# Redesigning a nanobody against an archaeal Roadblock/LAMTOR2 protein

A phenylalanine sits on a loop of the target, a Roadblock/LAMTOR2 domain-containing protein from a Candidatus Lokiarchaeota archaeon, and several side chains of the starting nanobody gather around it. All structures and binding changes described here are computational predictions, not measurements.

Target sequence: MKDVINSTQICNFLDDVEHNFPNFVAAVISDSDGLPIGSKIPKGFQYQENILALEAITREKGFLENSNYIKVKVALNEDKSVRLLLLLNKPKNYLNGFKNLKRIVQRQMLF

Starting nanobody: EVQLVESGGGLVQTGDSLRLSCAASGSTSGIDLMAWFRQAPGKQRELVARVGRSGSADYADFAKVRFTISRDTAKQTVYLQMSSLRPEDTAVYYCAVVKSETLYWGQGTQVTVSS

Computed backbone of the complex, before any changes:
Amino acid sequence: MKDVINSTQICNFLDDVEHNFPNFVAAVISDSDGLPIGSKIPKGFQYQENILALEAITREKGFLENSNYIKVKVALNEDKSVRLLLLLNKPKNYLNGFKNLKRIVQRQMLF
Amino acid sequence: EVQLVESGGGLVQTGDSLRLSCAASGSTSGIDLMAWFRQAPGKQRELVARVGRSGSADYADFAKVRFTISRDTAKQTVYLQMSSLRPEDTAVYYCAVVKSETLYWGQGTQVTVSS
């Protein structure tokens, strides 16, 4: 299972994440080395995929200094070898999004 | 705690090569990632290159051809070999390390490329 992850499945997962956050900006899935596995980033965004993948593997203080975004960092598997970084705009109408994110992460079998 | 000491910066001419070094000391077991960033005056700090525990490296687009990152695990040192330097490469170059999800920065070393 971990050896067979296709881009369509990753895309569908990220689309599901996006649909649960009206204030969604960007998301990156990263491995434990900080390499991107998949992403959903707007065109012309100020941060490239590689820096977002590095951000995903840090705790609270990371590479995105002085960012005005809410940063959500979630492990996608038990050994935390795959991580999601989610960037959200303020303001904060996202309580239902976090409940749904927990469900989406718990139910997925991709990682 | 991890302490980072950068060296190798200086004033060089367009077309020159320069090798930066960053030695990690202190509690250095379990370092997951070593990287180089740079910050030119008036610009944001930007990724140059990174190398993970597995030895895999990745580069910013501007660095892919002219720069090489490497890691000496025995010395816990990361290097940045810079070739064909241009005035646009003038910046303070910072070493960064991630250990146990904690980010550590070095003090920076100045690289100045004159025509």

Numbering runs sequentially along each chain and follows no antibody scheme. The phenylalanine is target F63, touched by binder F37, V98, L103 and W105. Nearby, the binder's CDR3 meets target T58, R59 and R83. CDR2 faces the target loop carrying D33 and L35, while framework residues rest against helical N50, I51 and L54.

Each round makes replacements in the parent, the best binder so far, and is judged against it.

## Round 1: R50->G, Y59->N, E101->Q

In CDR2, R50 hydrogen-bonds to the target's D33 backbone and lies against L35 and L54, while Y59 grazes target N50. In CDR3, E101 contacts target T58 and R59 and forms a salt bridge with R83. Do these replacements make the binder less effective?

Result: Yes, it is predicted to be far less effective. No reliable pose emerges. Losing the long arginine side chain is a plausible cause, but the three effects cannot be separated.

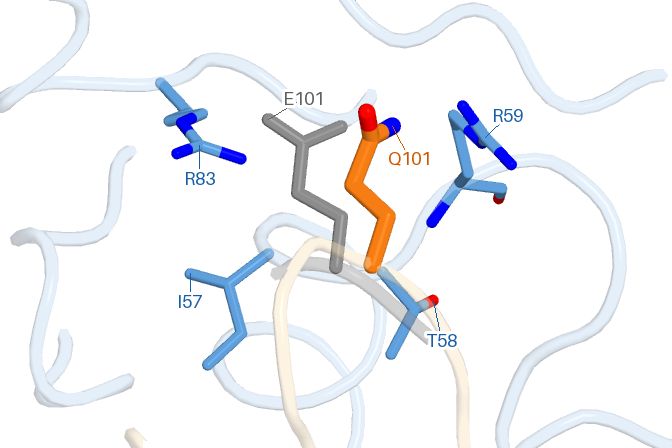
E101->Q near target T58, R59 and R83, laid onto the parent's pose, with the old side chain gray, the new one orange and target residues blue. Only one of the repeated predictions is pictured each time, with dashes for its possible hydrogen bonds; a bond that most other predictions lack is treated as absent in the text.

## Round 2: L33->Y, V98->Y, T102->Q

Binder L33, in CDR1, rests on target L54. In CDR3, V98 touches target F63 and T102 brushes R59. True or false: these replacements make a weaker binder.

Result: True, predicted binding is much weaker. The model finds no convincing pose, perhaps because tyrosines are too bulky for spaces that held smaller aliphatic side chains.

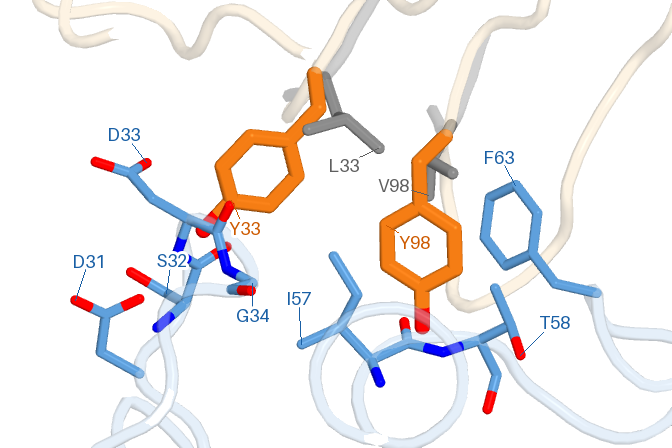
V98->Y and L33->Y, laid onto the parent's pose near target D33, I57 and F63.

## Round 3: D58->N, Y59->R, L103->V

Binder D58 and Y59 skim target N50, and D58 also skims L35. In CDR3, L103 lies against target G62 and F63. True or false: relative to the parent, these replacements favor binding.

Result: False; predicted binding is about the same, and the parent stays. Binder N58 settles against target L35 and V103 adds target T58, while E101 stops packing against target R83. These small shifts may offset each other.

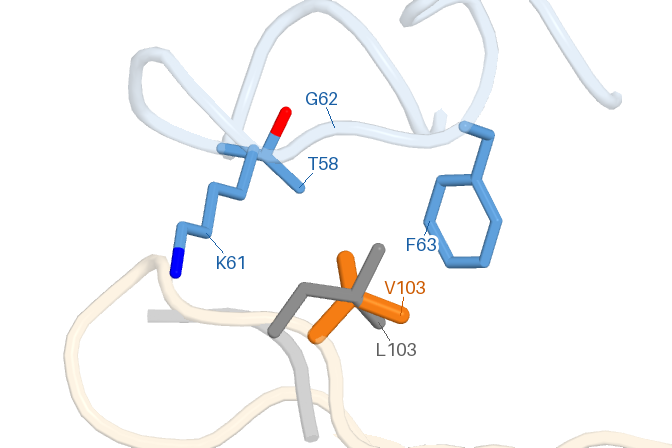
L103->V beside target T58, G62 and F63.

## Round 4: T102->D

Binder T102 makes only glancing contact with target R59. Does aspartate here leave binding intact?

Result: Yes, and it improves predicted binding. D102 forms a salt bridge with target R59, so charge pairing probably explains the gain. The replacement is carried forward.

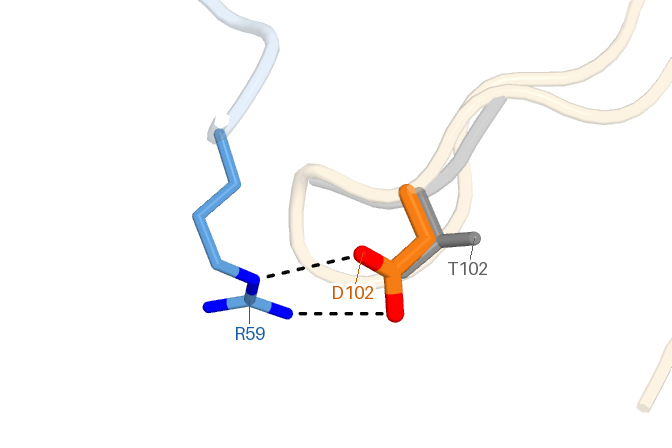
T102->D beside target R59.

## Round 5: L33->I, L103->D

Binder L33 contacts target L54, and L103 covers target G62 and F63. Do these replacements make the binder less effective?

Result: Yes, far less effective in the prediction, with no dependable pose. Isoleucine is the milder change, so suspicion falls on placing a carboxylate beside the nonpolar ring of target F63.

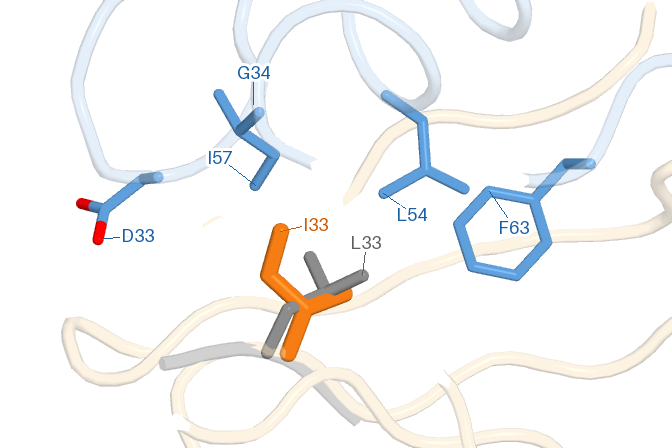
L33->I near target D33, L54 and F63.

## Round 6: R53->A, D58->Q, E101->R

Binder R53 has a backbone-mediated hydrogen bond with target D33, and D58 now rests on target L35. E101 forms salt bridges with target R59 and R83. True or false: these replacements weaken the binder.

Result: False; its predicted binding barely shifts, and the parent stays. Binder A53 only grazes target D33, and Q58 keeps the L35 contact. R101 sits near two like charges but hydrogen-bonds to the target backbone at I57 and T58, while D102 gains bonds to that of E60 and K61. These may compensate for the lost salt bridges.

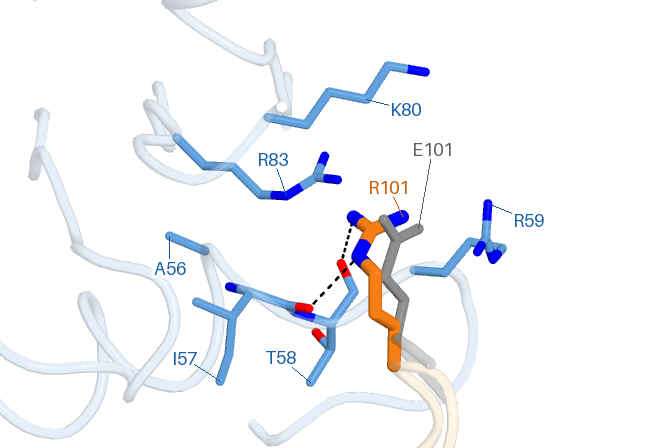
E101->R among target I57, T58, R59 and R83.

## Round 7: L33->V, V98->I, L103->A

Binder L33 touches target L54, V98 touches T58 and F63, and L103 touches G62 and F63. True or false: relative to the parent, these replacements favor binding.

Result: True, predicted binding improves, and all three are carried forward. V33 shifts to target D33, and I98 reaches target L54 and I57 as well as T58 and F63. A103 keeps leucine's contacts and adds a backbone-to-backbone hydrogen bond with target K61. D102 trades its salt bridge for bonds to the target backbone at E60 and K61. CDR3 seems to fit the loop more closely, though no single replacement can take the credit.

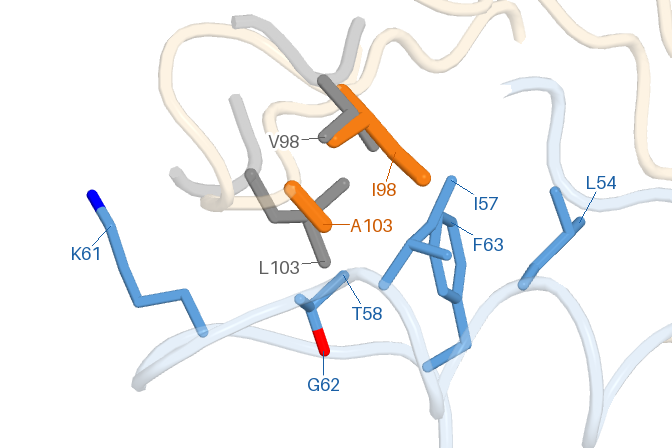
V98->I and L103->A against target L54, I57, K61 and F63.

## Round 8: D32->S, G52->A

Binder D32, in CDR1, has no lasting target contact, and G52, in CDR2, just brushes target D33. Do these replacements leave binding intact?

Result: Yes, predicted binding improves, and both are carried forward. A52 packs against target D33, while S32 makes no steady contact. Binder V33 and S56 lose a contact and a hydrogen bond, respectively, with that aspartate. The new methyl may fill a gap, or removing a negative charge may ease the approach to an acidic loop.

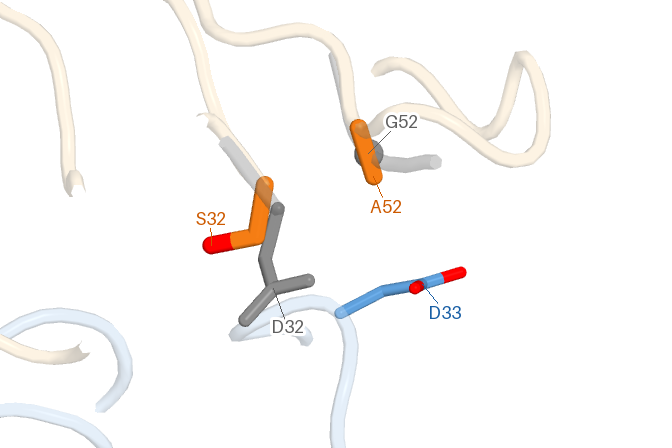
G52->A and D32->S, with target D33.

## Round 9: D102->I

Binder D102 lies against target K61 and hydrogen-bonds to the backbone of E60 and K61. Does isoleucine make the binder less effective?

Result: Yes, it is predicted to be less effective. I102 merely grazes target R59, and the bonds from binder A103 to target K61 and from S54 to target D33 also disappear. A hydrocarbon side chain cannot accept hydrogen bonds, which probably loosens the hold on this loop.

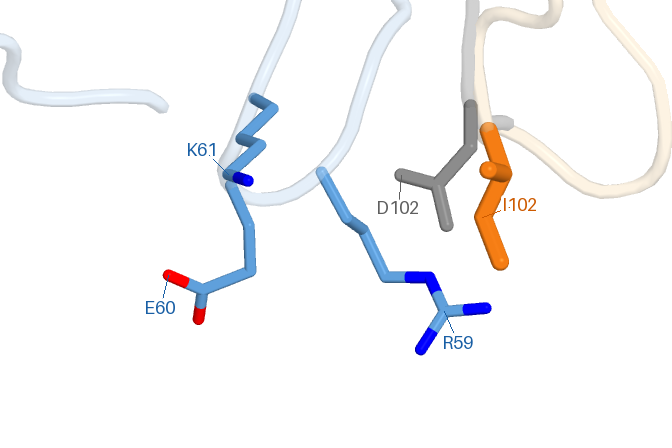
D102->I beside target R59, E60 and K61.

## Round 10: R50->Y, A52->L, Y104->D

Binder R50 bonds to the target's D33 backbone and touches L35 and L54. A52 rests on target D33, and Y104, in CDR3, skims target K61. True or false: these replacements weaken the binder.

Result: True, it becomes much weaker in the prediction. Y50 bonds to the backbone of target G34 instead, L52 extends to target L35, and D104 makes no steady contact. Binder S54 loses its bond to target D33, and framework R45 its salt bridge with target E65. Bulkier CDR2 residues may be displacing the binder.

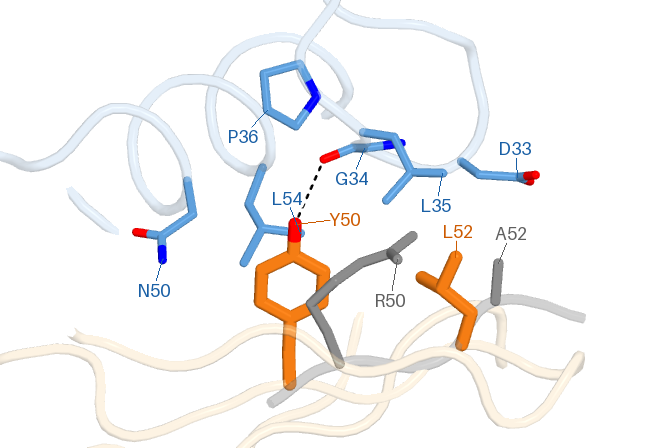
R50->Y and A52->L near target D33, G34, L35 and L54.

## Round 11: G30->N, R53->K

Neither G30, in CDR1, nor R53, in CDR2, touches the target steadily in this parent. True or false: these replacements favor binding.

Result: False; predicted binding is essentially unaffected, and the parent stays. The new residues make no steady contact either, which likely explains the indifference.

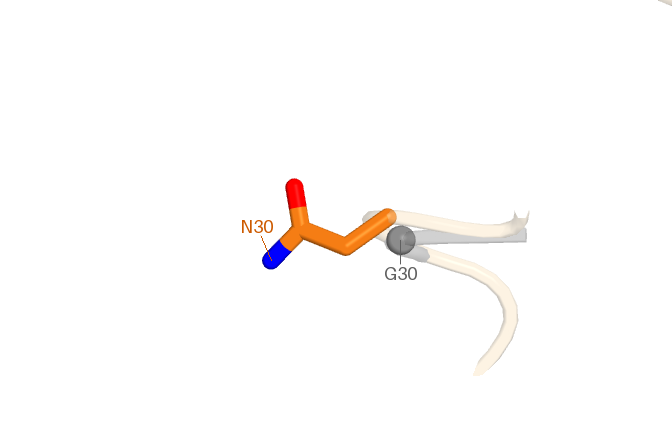
G30->N, with no target residue close enough to draw.

## Round 12: R50->K, S54->K, D102->V

Binder R50 and S54 both hydrogen-bond to target D33, and D102 bonds to the target backbone at E60 and K61. Do these replacements leave binding intact?

Result: No, they severely impair predicted binding. K50 switches to the backbone of target G34, K54 has no steady partner, and V102 only brushes target R59. Binder A103 also loses its bond to target K61. Disturbing both target loops at once probably accounts for the size of the loss.

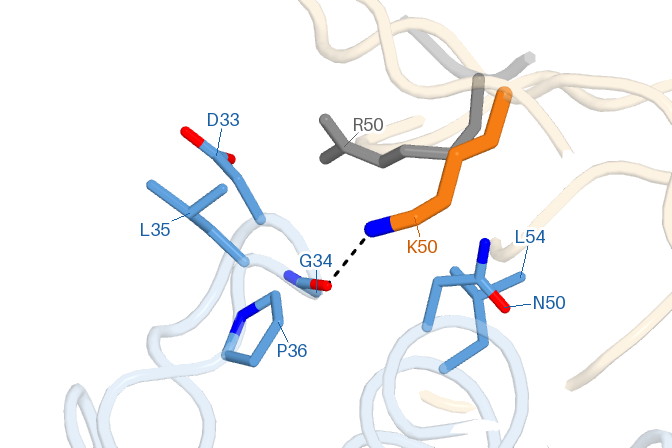
R50->K near target D33, G34, N50 and L54.

## Round 13: A96->M, Y104->L

At opposite ends of CDR3, A96 lightly touches target F63 and Y104 lightly touches target K61. Do these replacements make the binder less effective?

Result: Yes, predicted binding is far poorer. M96 packs against target F63 and L104 has no steady contact, while binder S54 and D58 lose target D33 and L35. The local contacts do not explain so large a drop, though methionine may crowd the ring and shift the pose.

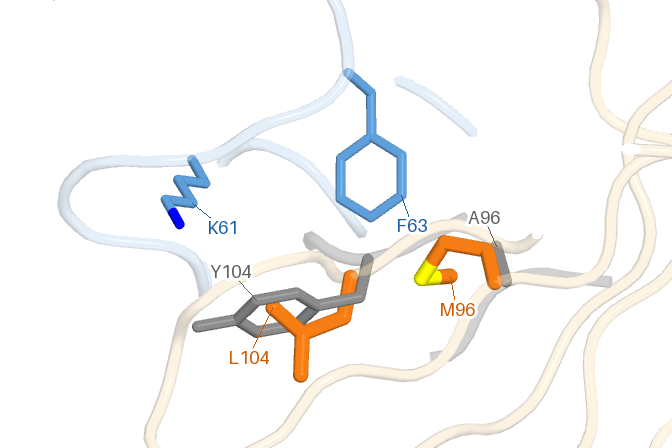
A96->M and Y104->L near target K61 and F63.

## Round 14: S54->T, Y59->G

Binder S54 hydrogen-bonds to target D33, and Y59 grazes target N50. True or false: these replacements weaken the binder.

Result: False; predicted binding hardly moves, and the parent stays. Threonine retains a hydroxyl and the bond to target D33. G59 still grazes target N50, suggesting that the tyrosine ring adds little.

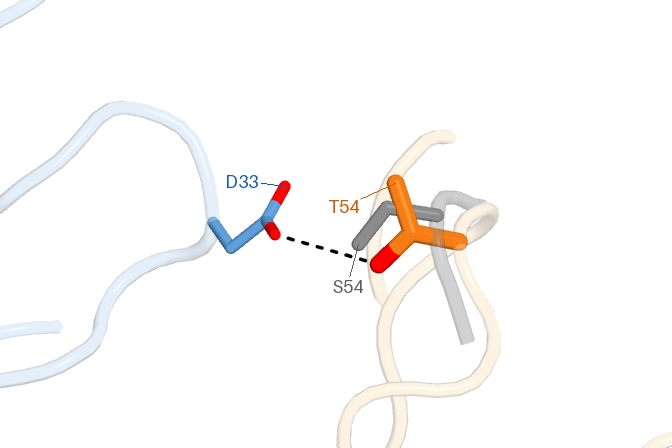
S54->T beside target D33.

## Round 15: R53->K

Binder R53 has no persistent contact with the target. True or false: lysine here, by itself, favors binding.

Result: False; predicted binding is about equal, and the parent stays. K53 keeps the charge and likewise finds no partner. This suggests that round 11 hid no large opposing effects.

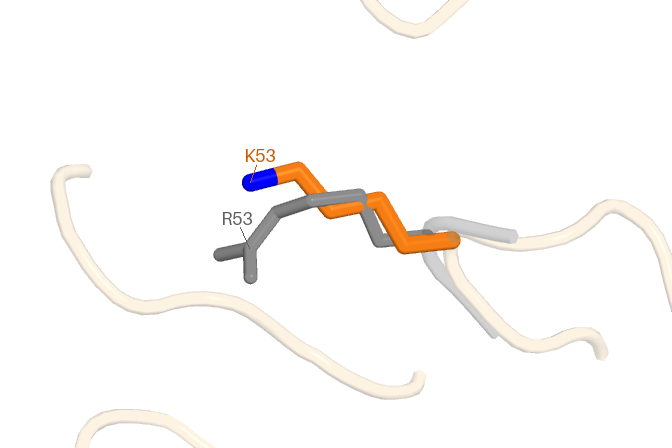
R53->K, with no target residue near enough to show.

## Round 16: D102->E, A103->D

Binder D102 and A103 hydrogen-bond to the target's E60–K61 backbone, and A103 touches G62 and F63. Do these replacements leave binding intact?

Result: No, predicted binding is heavily impaired. E102 forms a salt bridge with target R59 and D103 bonds to the backbone of target G62, but the earlier backbone bonds vanish, as does that from binder S54 to target D33. Glutamate may be too long for the close fit, and, as in round 5, a charge beside target F63 is probably costly.

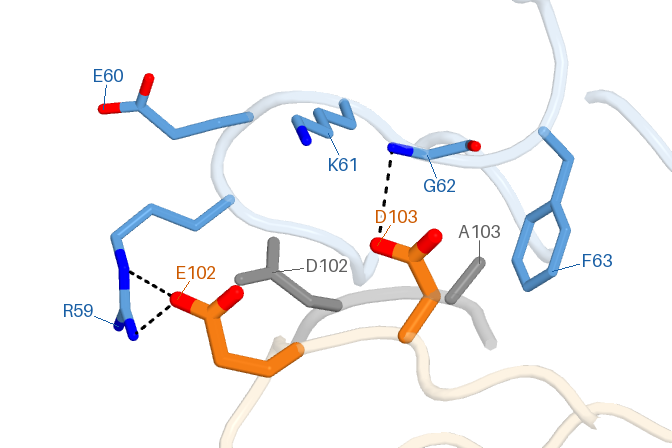
A103->D and D102->E along target R59, K61, G62 and F63.

## Round 17: A52->V, A57->P, I98->L

Binder A52 rests on target D33, A57 in CDR2 skims target L35, and I98 contacts target I57, T58 and F63. Do these replacements make the binder less effective?

Result: Yes, less effective in the prediction. V52 still touches target D33, P57 has no steady contact, and L98 loses target T58. Binder R50 and S54 both lose their bonds to target D33, with R50 moving to G34. New framework contacts with target Q46 and Q48 suggest a shifted pose, perhaps caused by a bulkier, stiffer CDR2.

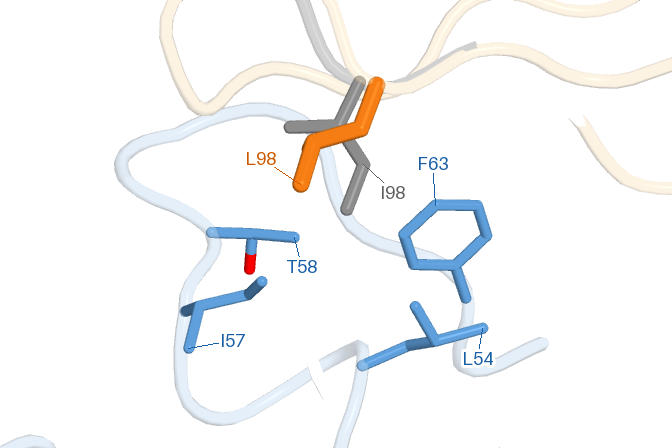
I98->L near target L54, I57, T58 and F63.

## Round 18: S100->N

Binder S100, in CDR3, makes no steady target contact. True or false: asparagine here weakens the binder.

Result: False; predicted binding scarcely changes, and the parent stays. N100 only brushes target R59, probably too lightly to matter.

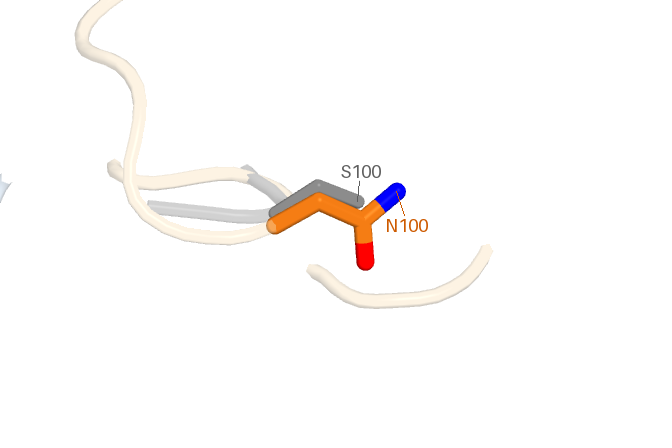
S100->N, with no target residue within drawing range.

## Round 19: A103->L

Binder A103 touches target G62 and F63 and bonds backbone to backbone with K61. True or false: relative to the parent, restoring the original leucine favors binding.

Result: False; it is predicted to disfavor binding. L103 still touches target G62 and F63, but the K61 bond is gone, along with D102's bonds to the target backbone and S54's to target D33. This single replacement supports alanine's value, probably because a small side chain lets the backbones approach.

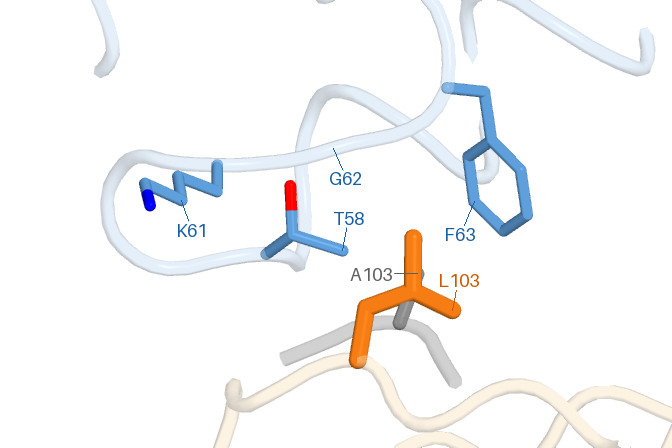
A103->L beside target K61, G62 and F63.

## The final design

The best design is the one from round 8, carrying D32->S, L33->V, G52->A, V98->I, T102->D and L103->A. It is predicted to bind far better than the start, with a confidently modelled interface.

Final sequence: EVQLVESGGGLVQTGDSLRLSCAASGSTSGISVMAWFRQAPGKQRELVARVARSGSADYADFAKVRFTISRDTAKQTVYLQMSSLRPEDTAVYYCAVIKSEDAYWGQGTQVTVSS

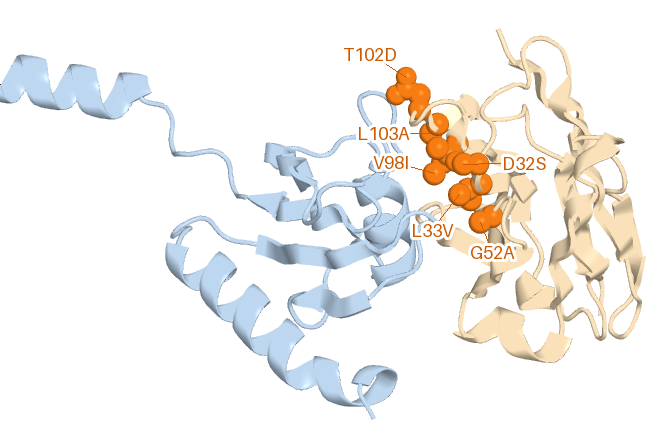
The final complex, with the target pale blue, the binder pale orange and side chains that differ from the start as orange spheres.

## What this target wants from a binder

Around target F63, the predictions favor closely fitted nonpolar contact from binder F37, I98, A103 and W105, with I98 also reaching target I57 and T58. Along the adjoining loop, they favor aspartate at binder 102 and alanine at 103, which hydrogen-bond to the target backbone at E60 and K61. These two have the clearest support from single replacements.

At target D33, they favor arginine at binder 50, alanine at 52 and a small hydroxyl side chain at 54, although that evidence comes from combined replacements. Framework L47 covers target N50 and L54, and R45 pairs with target E65. Binder E101 pairs with target R83, but that salt bridge appears replaceable. Binder positions 30, 53, 59 and 100 seem tolerant.

The predictions argue against a nonpolar residue at binder 102 and against leucine or aspartate at 103. With less certainty, they also disfavor replacing R50, putting tyrosines at 33 and 98, going larger than alanine at 52 or 96, and removing Y104.